Scientist: The target is the flagellar FliJ protein from Halioglobus: MKTDAVNYLKDKAEQKKLSDTACFSRDRASKAHLQEQCNALHAYRNEYREKLRLALIEGSPLQLVQEYQVFIGSLDRAIEHANLSMERQERDIEQSMLNMKDSIREHASLNALCTRREERQIEEKNKRELKEMDMIVTSLYQRKQRSEL

The starting antibody Fv, with heavy (HC) and light (LC) chains each numbered sequentially, is: VH: DVQLQESGPSLVKPSQTLSLTCSVTGDSISSNDWSWIRKFPGNRLEYMGYVFRVGFAIYNPSLKSRISITRDTSKNQYYLDLNSVTTEDTATYYCANNFGDYWGQGTLVTVSA VL: DIVLTQSPATLSVTPGNSVSLSCRASQSVSSNLHWYQQKSHESPRLLIKFASTLASGIPSRFSGSGSGTDFTLSINSVETEDFGMYFCQQMYGSLSTFGGGTKLEIK

The two are predicted to dock like this:
């Protein structure tokens, strides 16, 4: 495989590694945002539980008590929905993490291949240059021996 | 005095995205929960979804893969995006608060080639 | 999903007479059932909340009753301004749903 072809594959693997890493980071951020929303729903529910408590203490009309109770129920169901969404997001994170790990391994493998090939080329060049130098020295020595003859 | 007003295109082609805006005056959208409802020809009402004041949205399962409800608190507006529309999405679209005390005037959207 | 079935689909009445409109839920919604009126070219108007509580500004000739699965909207002495569509709505489930409506028309 030509050096340009291997470097091309390495560069493509690097781009995929960067893309998969960004995807994993976005998935983590999405879960964090969803968690913030879930916490806010709990706070909203607690606000209405307090309104209900005060309404009962103050002897508020039944209509108002019913309104608070119904809304607390709808917040409970929204929280349940948010929790299910977080479960799905966790599965997405698991998948994007596996994708990231695979692309990191692929890039590392190709990078190592490129490095080994470059090192081998340098070694072969150095051996050729050393062999050429030895031939020059030997030739000069042989000419000197004949001329003294 | 809370007022709601729908705005957006009256004609959308099949497969396109229907995008509507609800402009709210007299209250902050971050202080209330808001919904989108549509009325089909034949007077059938469908609850499309709603967003709580905390930003969390719940969508009708029949629309889940196509619907998005978002907000821009700086403009005091919230939005409906409905992807991949068909002629069956032709309806009058309303924005409203969750408890139904305030409704927009409604905007007719026709989906036609 | 909680299905609300309204009957009759159309009800013809002479002004001055009284009528009752039915809404039945596929499962209990407790008292979390609300009634709306929608006249031609207008937005829906909330009439009754929580099965029986009259919304602000609504005339006393409207009343609601029921709990669980069977609900009734009653209009005592229908006036000409009352003709139009009537919808029930449940807010018990995670997603609200509407009934199919009853058209109240002049006989």

Colleague: All structures and binding changes here are computed predictions, not measurements.

Scientist: What would you expect HC p.Arg53Trp to do to binding, if anything?

Colleague: Probably weaken it greatly. HC Arg53, in CDR-H2, packs against target Tyr44 and forms a salt bridge with Glu47. Tryptophan gives up that charge and adds rigid bulk, which may explain why the mutant has no reliable pose.

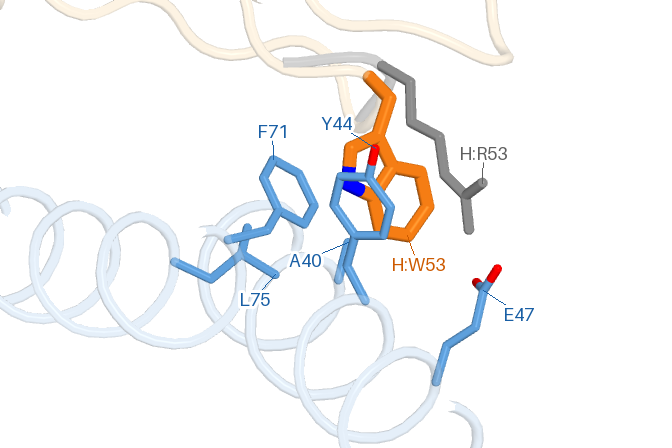
HC p.Arg53Trp laid onto the earlier pose near target Tyr44 and Glu47, with the old side chain gray, the new one orange and target residues blue. Each close-up shows one of several predicted models, with close polar atoms joined by dashes; the text counts only contacts that most of the models share.

Scientist: True or false: the HC p.Asp33Glu mutant binds less tightly than the running best.

Colleague: False; it is predicted to bind more tightly and becomes the running best. This CDR-H1 residue keeps its hydrogen bond and packing with target Tyr44, and the extra methylene apparently lets it reach Phe71 too. Elsewhere, HC Phe56 picks up target Ala78, HC Ile58 picks up His81, and LC Phe50 picks up Gln66.

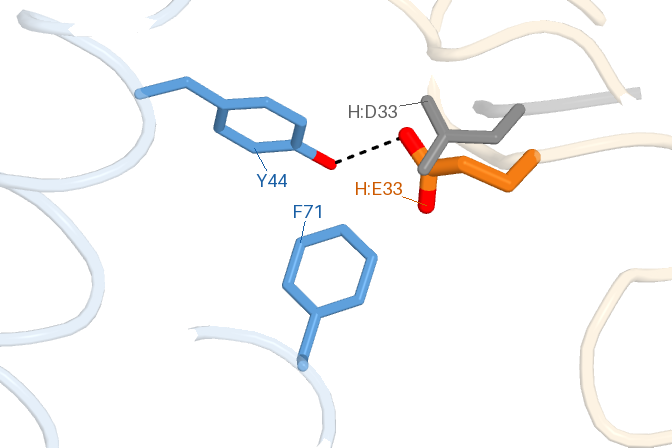
HC p.Asp33Glu with target Tyr44 and Phe71.

Scientist: Say whether HC p.Gly55Leu raises binding.

Colleague: It doesn't; predicted binding falls sharply. HC Gly55 only grazes target Gln37 in the running best, and the mutant cannot be placed with confidence. Lost contacts hardly explain that; perhaps CDR-H2 needs glycine's backbone freedom or lacks room for leucine.

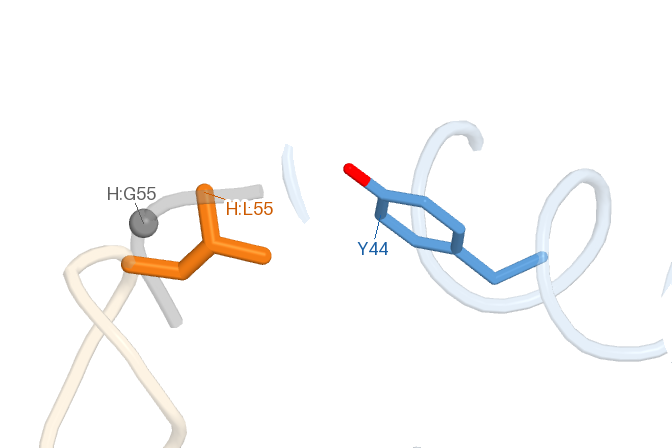
HC p.Gly55Leu with target Tyr44.

Scientist: Is HC p.Val54Asn an upgrade?

Colleague: No, a large predicted downgrade, with no dependable pose. HC Val54 rests on target Ala40 and Leu41. A polar amide is probably a poor partner for those nonpolar side chains.

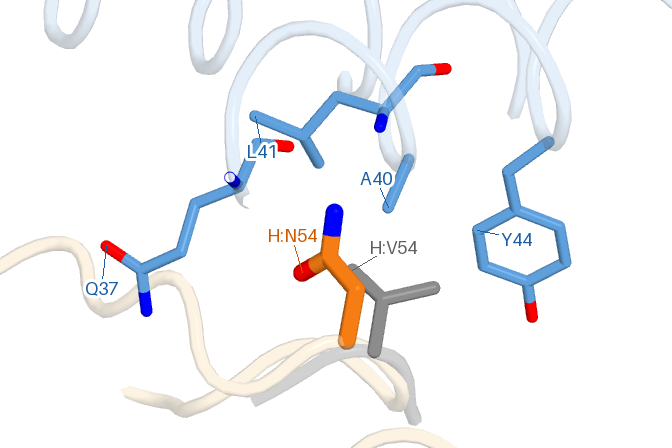
HC p.Val54Asn laid onto the earlier pose near target Ala40 and Leu41.

Scientist: Is binding preserved, improved, or reduced following HC p.Phe52Tyr?

Colleague: Preserved, in the model, so the running best stays. Either CDR-H2 ring packs against target Leu41, Phe71, Leu75 and Ala78. The hydroxyl adds hydrogen bonds to the side chain and backbone of target Ser74, but the cost of shedding its water may cancel their benefit.

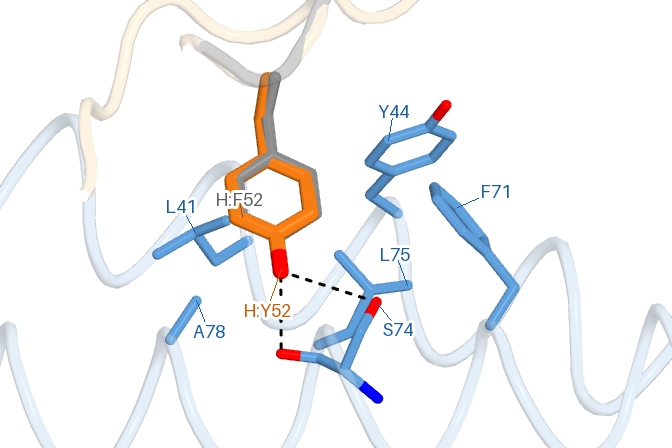
HC p.Phe52Tyr with target Leu41, Phe71, Ser74, Leu75 and Ala78.

Scientist: Is the mutant with HC p.Phe52Tyr, HC p.Phe56Tyr, LC p.Asn32Tyr and LC p.Ser94Asn a stronger binder than the running best?

Colleague: No, it is predicted to be weaker. HC Tyr52 again bonds to target Ser74, while HC Tyr56 adds Leu34 and hydrogen bonds to His81 and the Ala82 backbone. LC Tyr32 keeps target Val70, and LC Asn94 packs against Arg77. These contacts don't explain the decline, and no single mutation can be blamed.

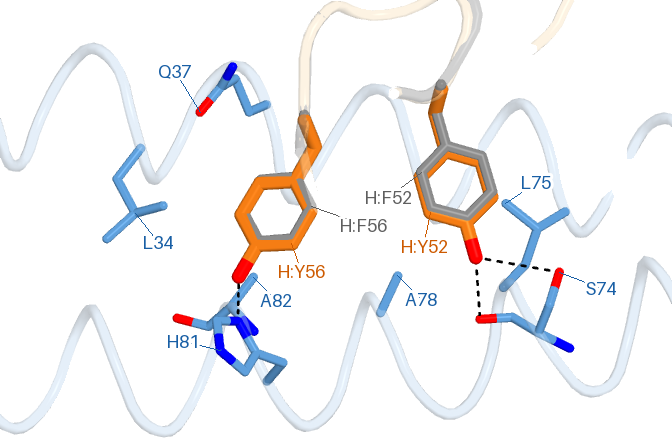
HC p.Phe56Tyr and p.Phe52Tyr with target Leu34, Ser74, His81 and Ala82.

Scientist: What would you expect HC p.Ile58Met to do to the strength of binding?

Colleague: Probably strengthen it, and this mutation is carried forward. Both CDR-H2 side chains touch target Ala78 and His81, so the contacts alone don't show why. Flexible, unbranched methionine may settle against the helix more comfortably.

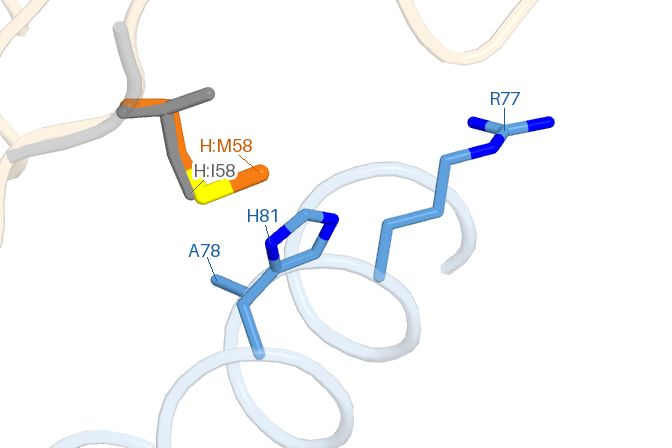
HC p.Ile58Met with target Arg77, Ala78 and His81.

Scientist: True or false: the mutant with HC p.Phe52Ile, HC p.Phe56Leu, LC p.Phe50Ile and LC p.Gly93Ser binds less tightly than the running best.

Colleague: True, far less tightly by prediction, and its pose is uncertain. The two HC rings cover the target around Leu41 and Ala78, and LC Phe50 covers Gln66, Glu67 and Val70; LC Gly93 merely brushes Arg77. Smaller aliphatic side chains plausibly leave gaps, though their separate effects are unknown.

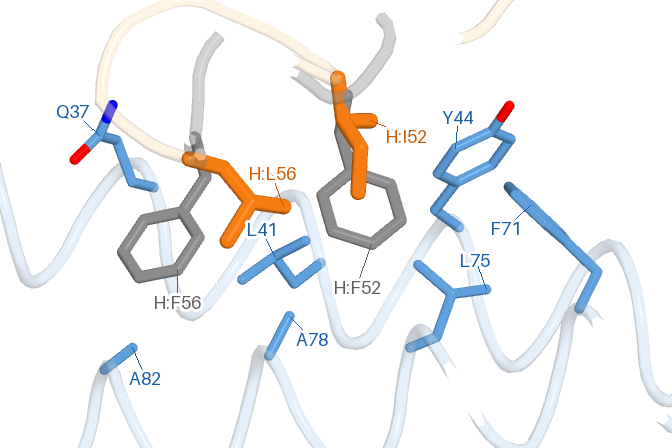
HC p.Phe56Leu and p.Phe52Ile laid onto the earlier pose near target Leu41, Phe71 and Ala78.

Scientist: Say whether combining HC p.Phe52Tyr, LC p.Phe50Trp, LC p.Thr53Arg and LC p.Gly93Phe raises binding.

Colleague: It doesn't; it greatly lowers modelled binding. In CDR-L2, Trp50 keeps target Glu67 and Val70 but loses Gln66, while Arg53 still meets Gln63. LC Phe93 finds no lasting partner, and LC Lys49 loses its salt bridge to target Glu67. HC Tyr52 bonds to target Ser74 as when it was neutral alone, so suspicion falls on the bulkier LC residues together.

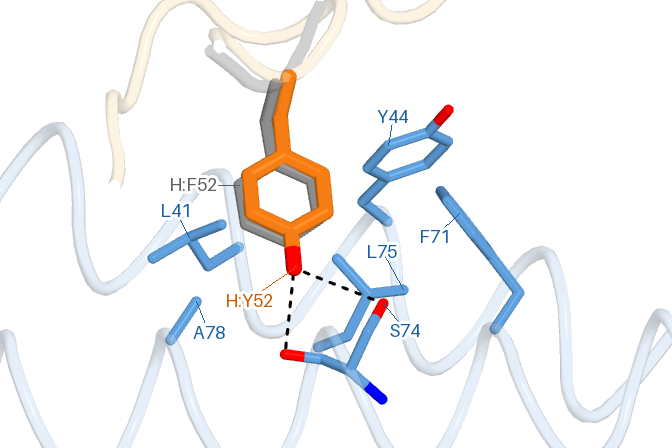
HC p.Phe52Tyr with target Tyr44, Phe71, Ser74 and Leu75.

Scientist: Is LC p.Asn32Ser an upgrade?

Colleague: No, more of a predicted sidegrade, and it is not kept. Asparagine in CDR-L1 packs against target Val70, which the shorter serine scarcely reaches. That contact seems to contribute little.

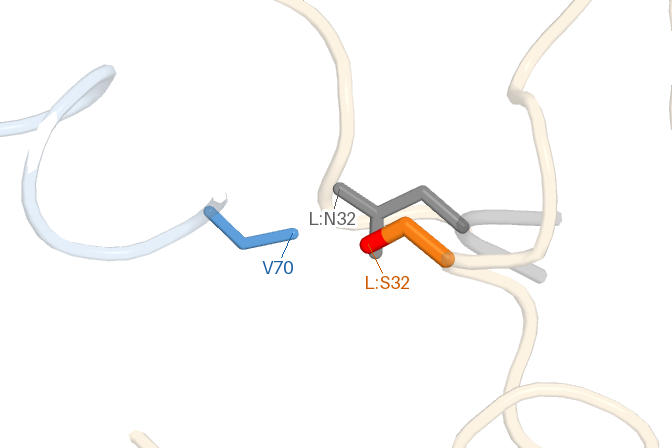
LC p.Asn32Ser with target Val70.

Scientist: Is binding preserved, improved, or reduced following HC p.Ile29Lys, HC p.Val54Asn, HC p.Met58Phe and LC p.Ser94Pro?

Colleague: Reduced, in the prediction, and the pose shifts. HC Asn54 keeps target Tyr44 but loses Ala40 and Leu41, HC Phe58 keeps His81 but loses Ala78, and HC Glu33 leaves Tyr44 and Phe71. HC residue 29 makes no steady contact either way. LC Pro94 gains target Leu84 and a backbone hydrogen bond with His81, but such additions apparently fail to compensate.

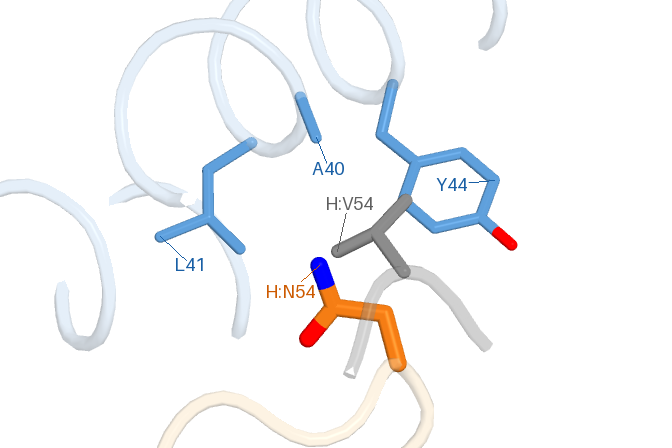
HC p.Val54Asn with target Ala40, Leu41 and Tyr44.

Scientist: Is the mutant with HC p.Tyr50Ser, HC p.Phe52Leu, HC p.Arg53Asp and HC p.Val54Tyr a stronger binder than the running best?

Colleague: No, it is computed to be much weaker, with no trustworthy pose. HC Tyr50 hardly reaches target Ser74, but the other three are central. Leucine removes the ring against target Phe71, aspartate would repel Glu47, and tyrosine may crowd Ala40 and Leu41. Any of these could contribute.

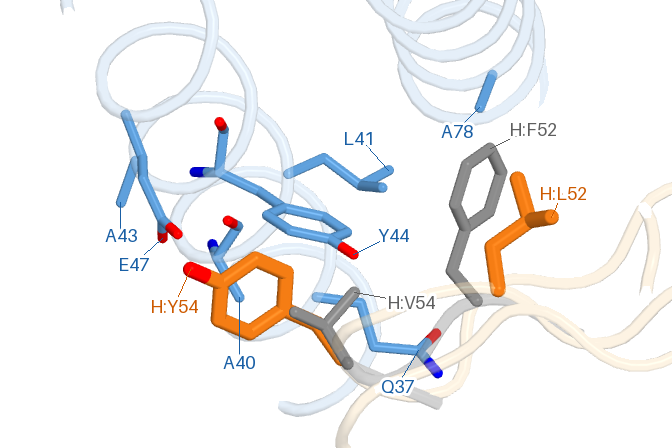
HC p.Phe52Leu and p.Val54Tyr laid onto the earlier pose near target Ala40, Leu41 and Tyr44.

Scientist: What would you expect from HC p.Phe56Tyr, HC p.Phe99Lys, LC p.Met91Trp and LC p.Gly93Ala together?

Colleague: Probably stronger binding, and all four enter the running best. HC Tyr56 adds target Leu34 and hydrogen bonds to His81 and the Ala82 backbone. HC Lys99 and LC Trp91 have no steady target contact, much like the residues they replace, and LC Ala93 still just skims target Arg77, which LC Ser94 now packs against. HC Tyr56 is the visible gain, but it made the same bonds in a weaker mutant, so the credit belongs to the set.

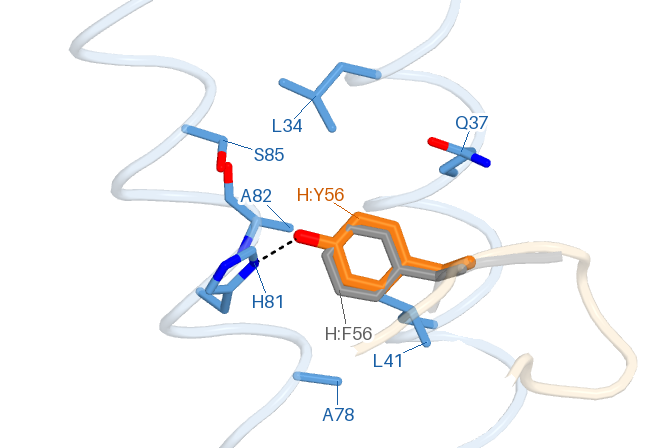
HC p.Phe56Tyr with target Leu34, Gln37, His81 and Ala82.

Scientist: True or false: the LC p.Tyr92His mutant binds less tightly than the running best.

Colleague: False; predicted binding is roughly equal, so tyrosine stays. This CDR-L3 position loses its backbone hydrogen bond with target Arg77, and LC Lys49 loses its salt bridge to Glu67. Neither seems essential.

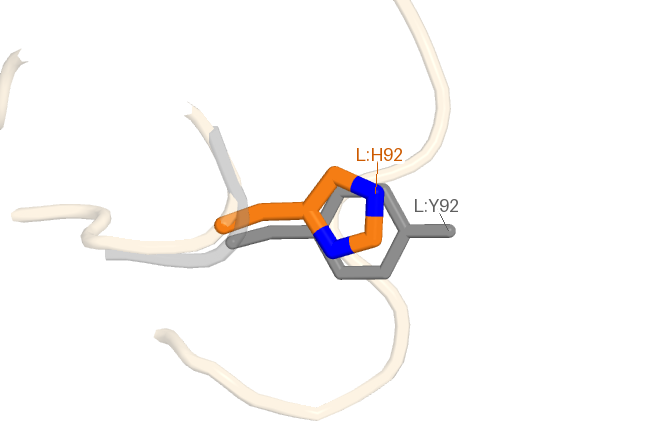
LC p.Tyr92His, with no target residue close enough to be drawn.

Scientist: Say whether combining HC p.Ile29Lys, p.Glu33Phe, p.Val54Asn and p.Tyr56Phe raises binding.

Colleague: It doesn't; predicted binding drops steeply and no credible pose emerges. HC Ile29 has no steady contact to lose, but the phenylalanines cannot make the side-chain hydrogen bonds to target Tyr44, His81 and Ala82. HC Asn54, damaging even alone, again replaces the valine that suits target Ala40 and Leu41.

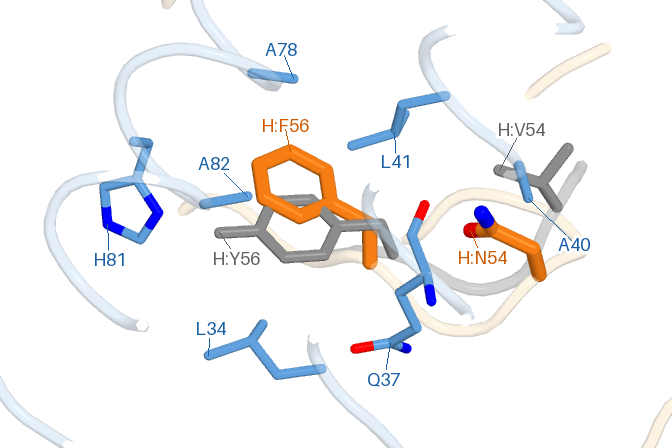
HC p.Tyr56Phe and p.Val54Asn laid onto the earlier pose near target Ala40, Leu41, His81 and Ala82.

Scientist: Which design is best overall?

Colleague: The one carrying HC p.Asp33Glu, p.Phe56Tyr, p.Ile58Met and p.Phe99Lys with LC p.Met91Trp and p.Gly93Ala. It is predicted to bind far better than the start, with a moderately confident interface. Its sequence is: VH: DVQLQESGPSLVKPSQTLSLTCSVTGDSISSNEWSWIRKFPGNRLEYMGYVFRVGYAMYNPSLKSRISITRDTSKNQYYLDLNSVTTEDTATYYCANNKGDYWGQGTLVTVSA VL: DIVLTQSPATLSVTPGNSVSLSCRASQSVSSNLHWYQQKSHESPRLLIKFASTLASGIPSRFSGSGSGTDFTLSINSVETEDFGMYFCQQWYASLSTFGGGTKLEIK

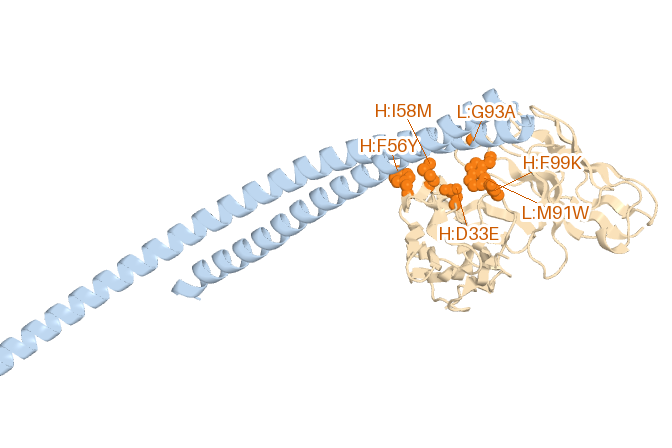
The final complex, with the target pale blue, the binder pale orange and side chains that differ from the start as orange spheres.

Scientist: What does this target want from a binder?

Colleague: The predictions favor covering its helical surface around Leu41, Tyr44, Phe71 and Ala78, mainly with CDR-H2. That means an aromatic ring at HC 52, arginine at HC 53 opposite target Glu47, compact nonpolar valine at HC 54, and glycine at HC 55. They also favor glutamate at HC 33 to reach target Tyr44 and Phe71, and methionine at HC 58 against Ala78 and His81. An aromatic suits HC 56, although tyrosine's advantage is never isolated.

On the LC, Phe50 against target Glu67 and Val70 appears worth keeping, while positions 32 and 92 tolerate some change. The predictions argue against losing the charge at HC 53, putting an amide at HC 54, adding bulk at HC 55, or trading several interface rings for aliphatic side chains at once. Extra hydrogen bonds alone do not guarantee better predicted binding.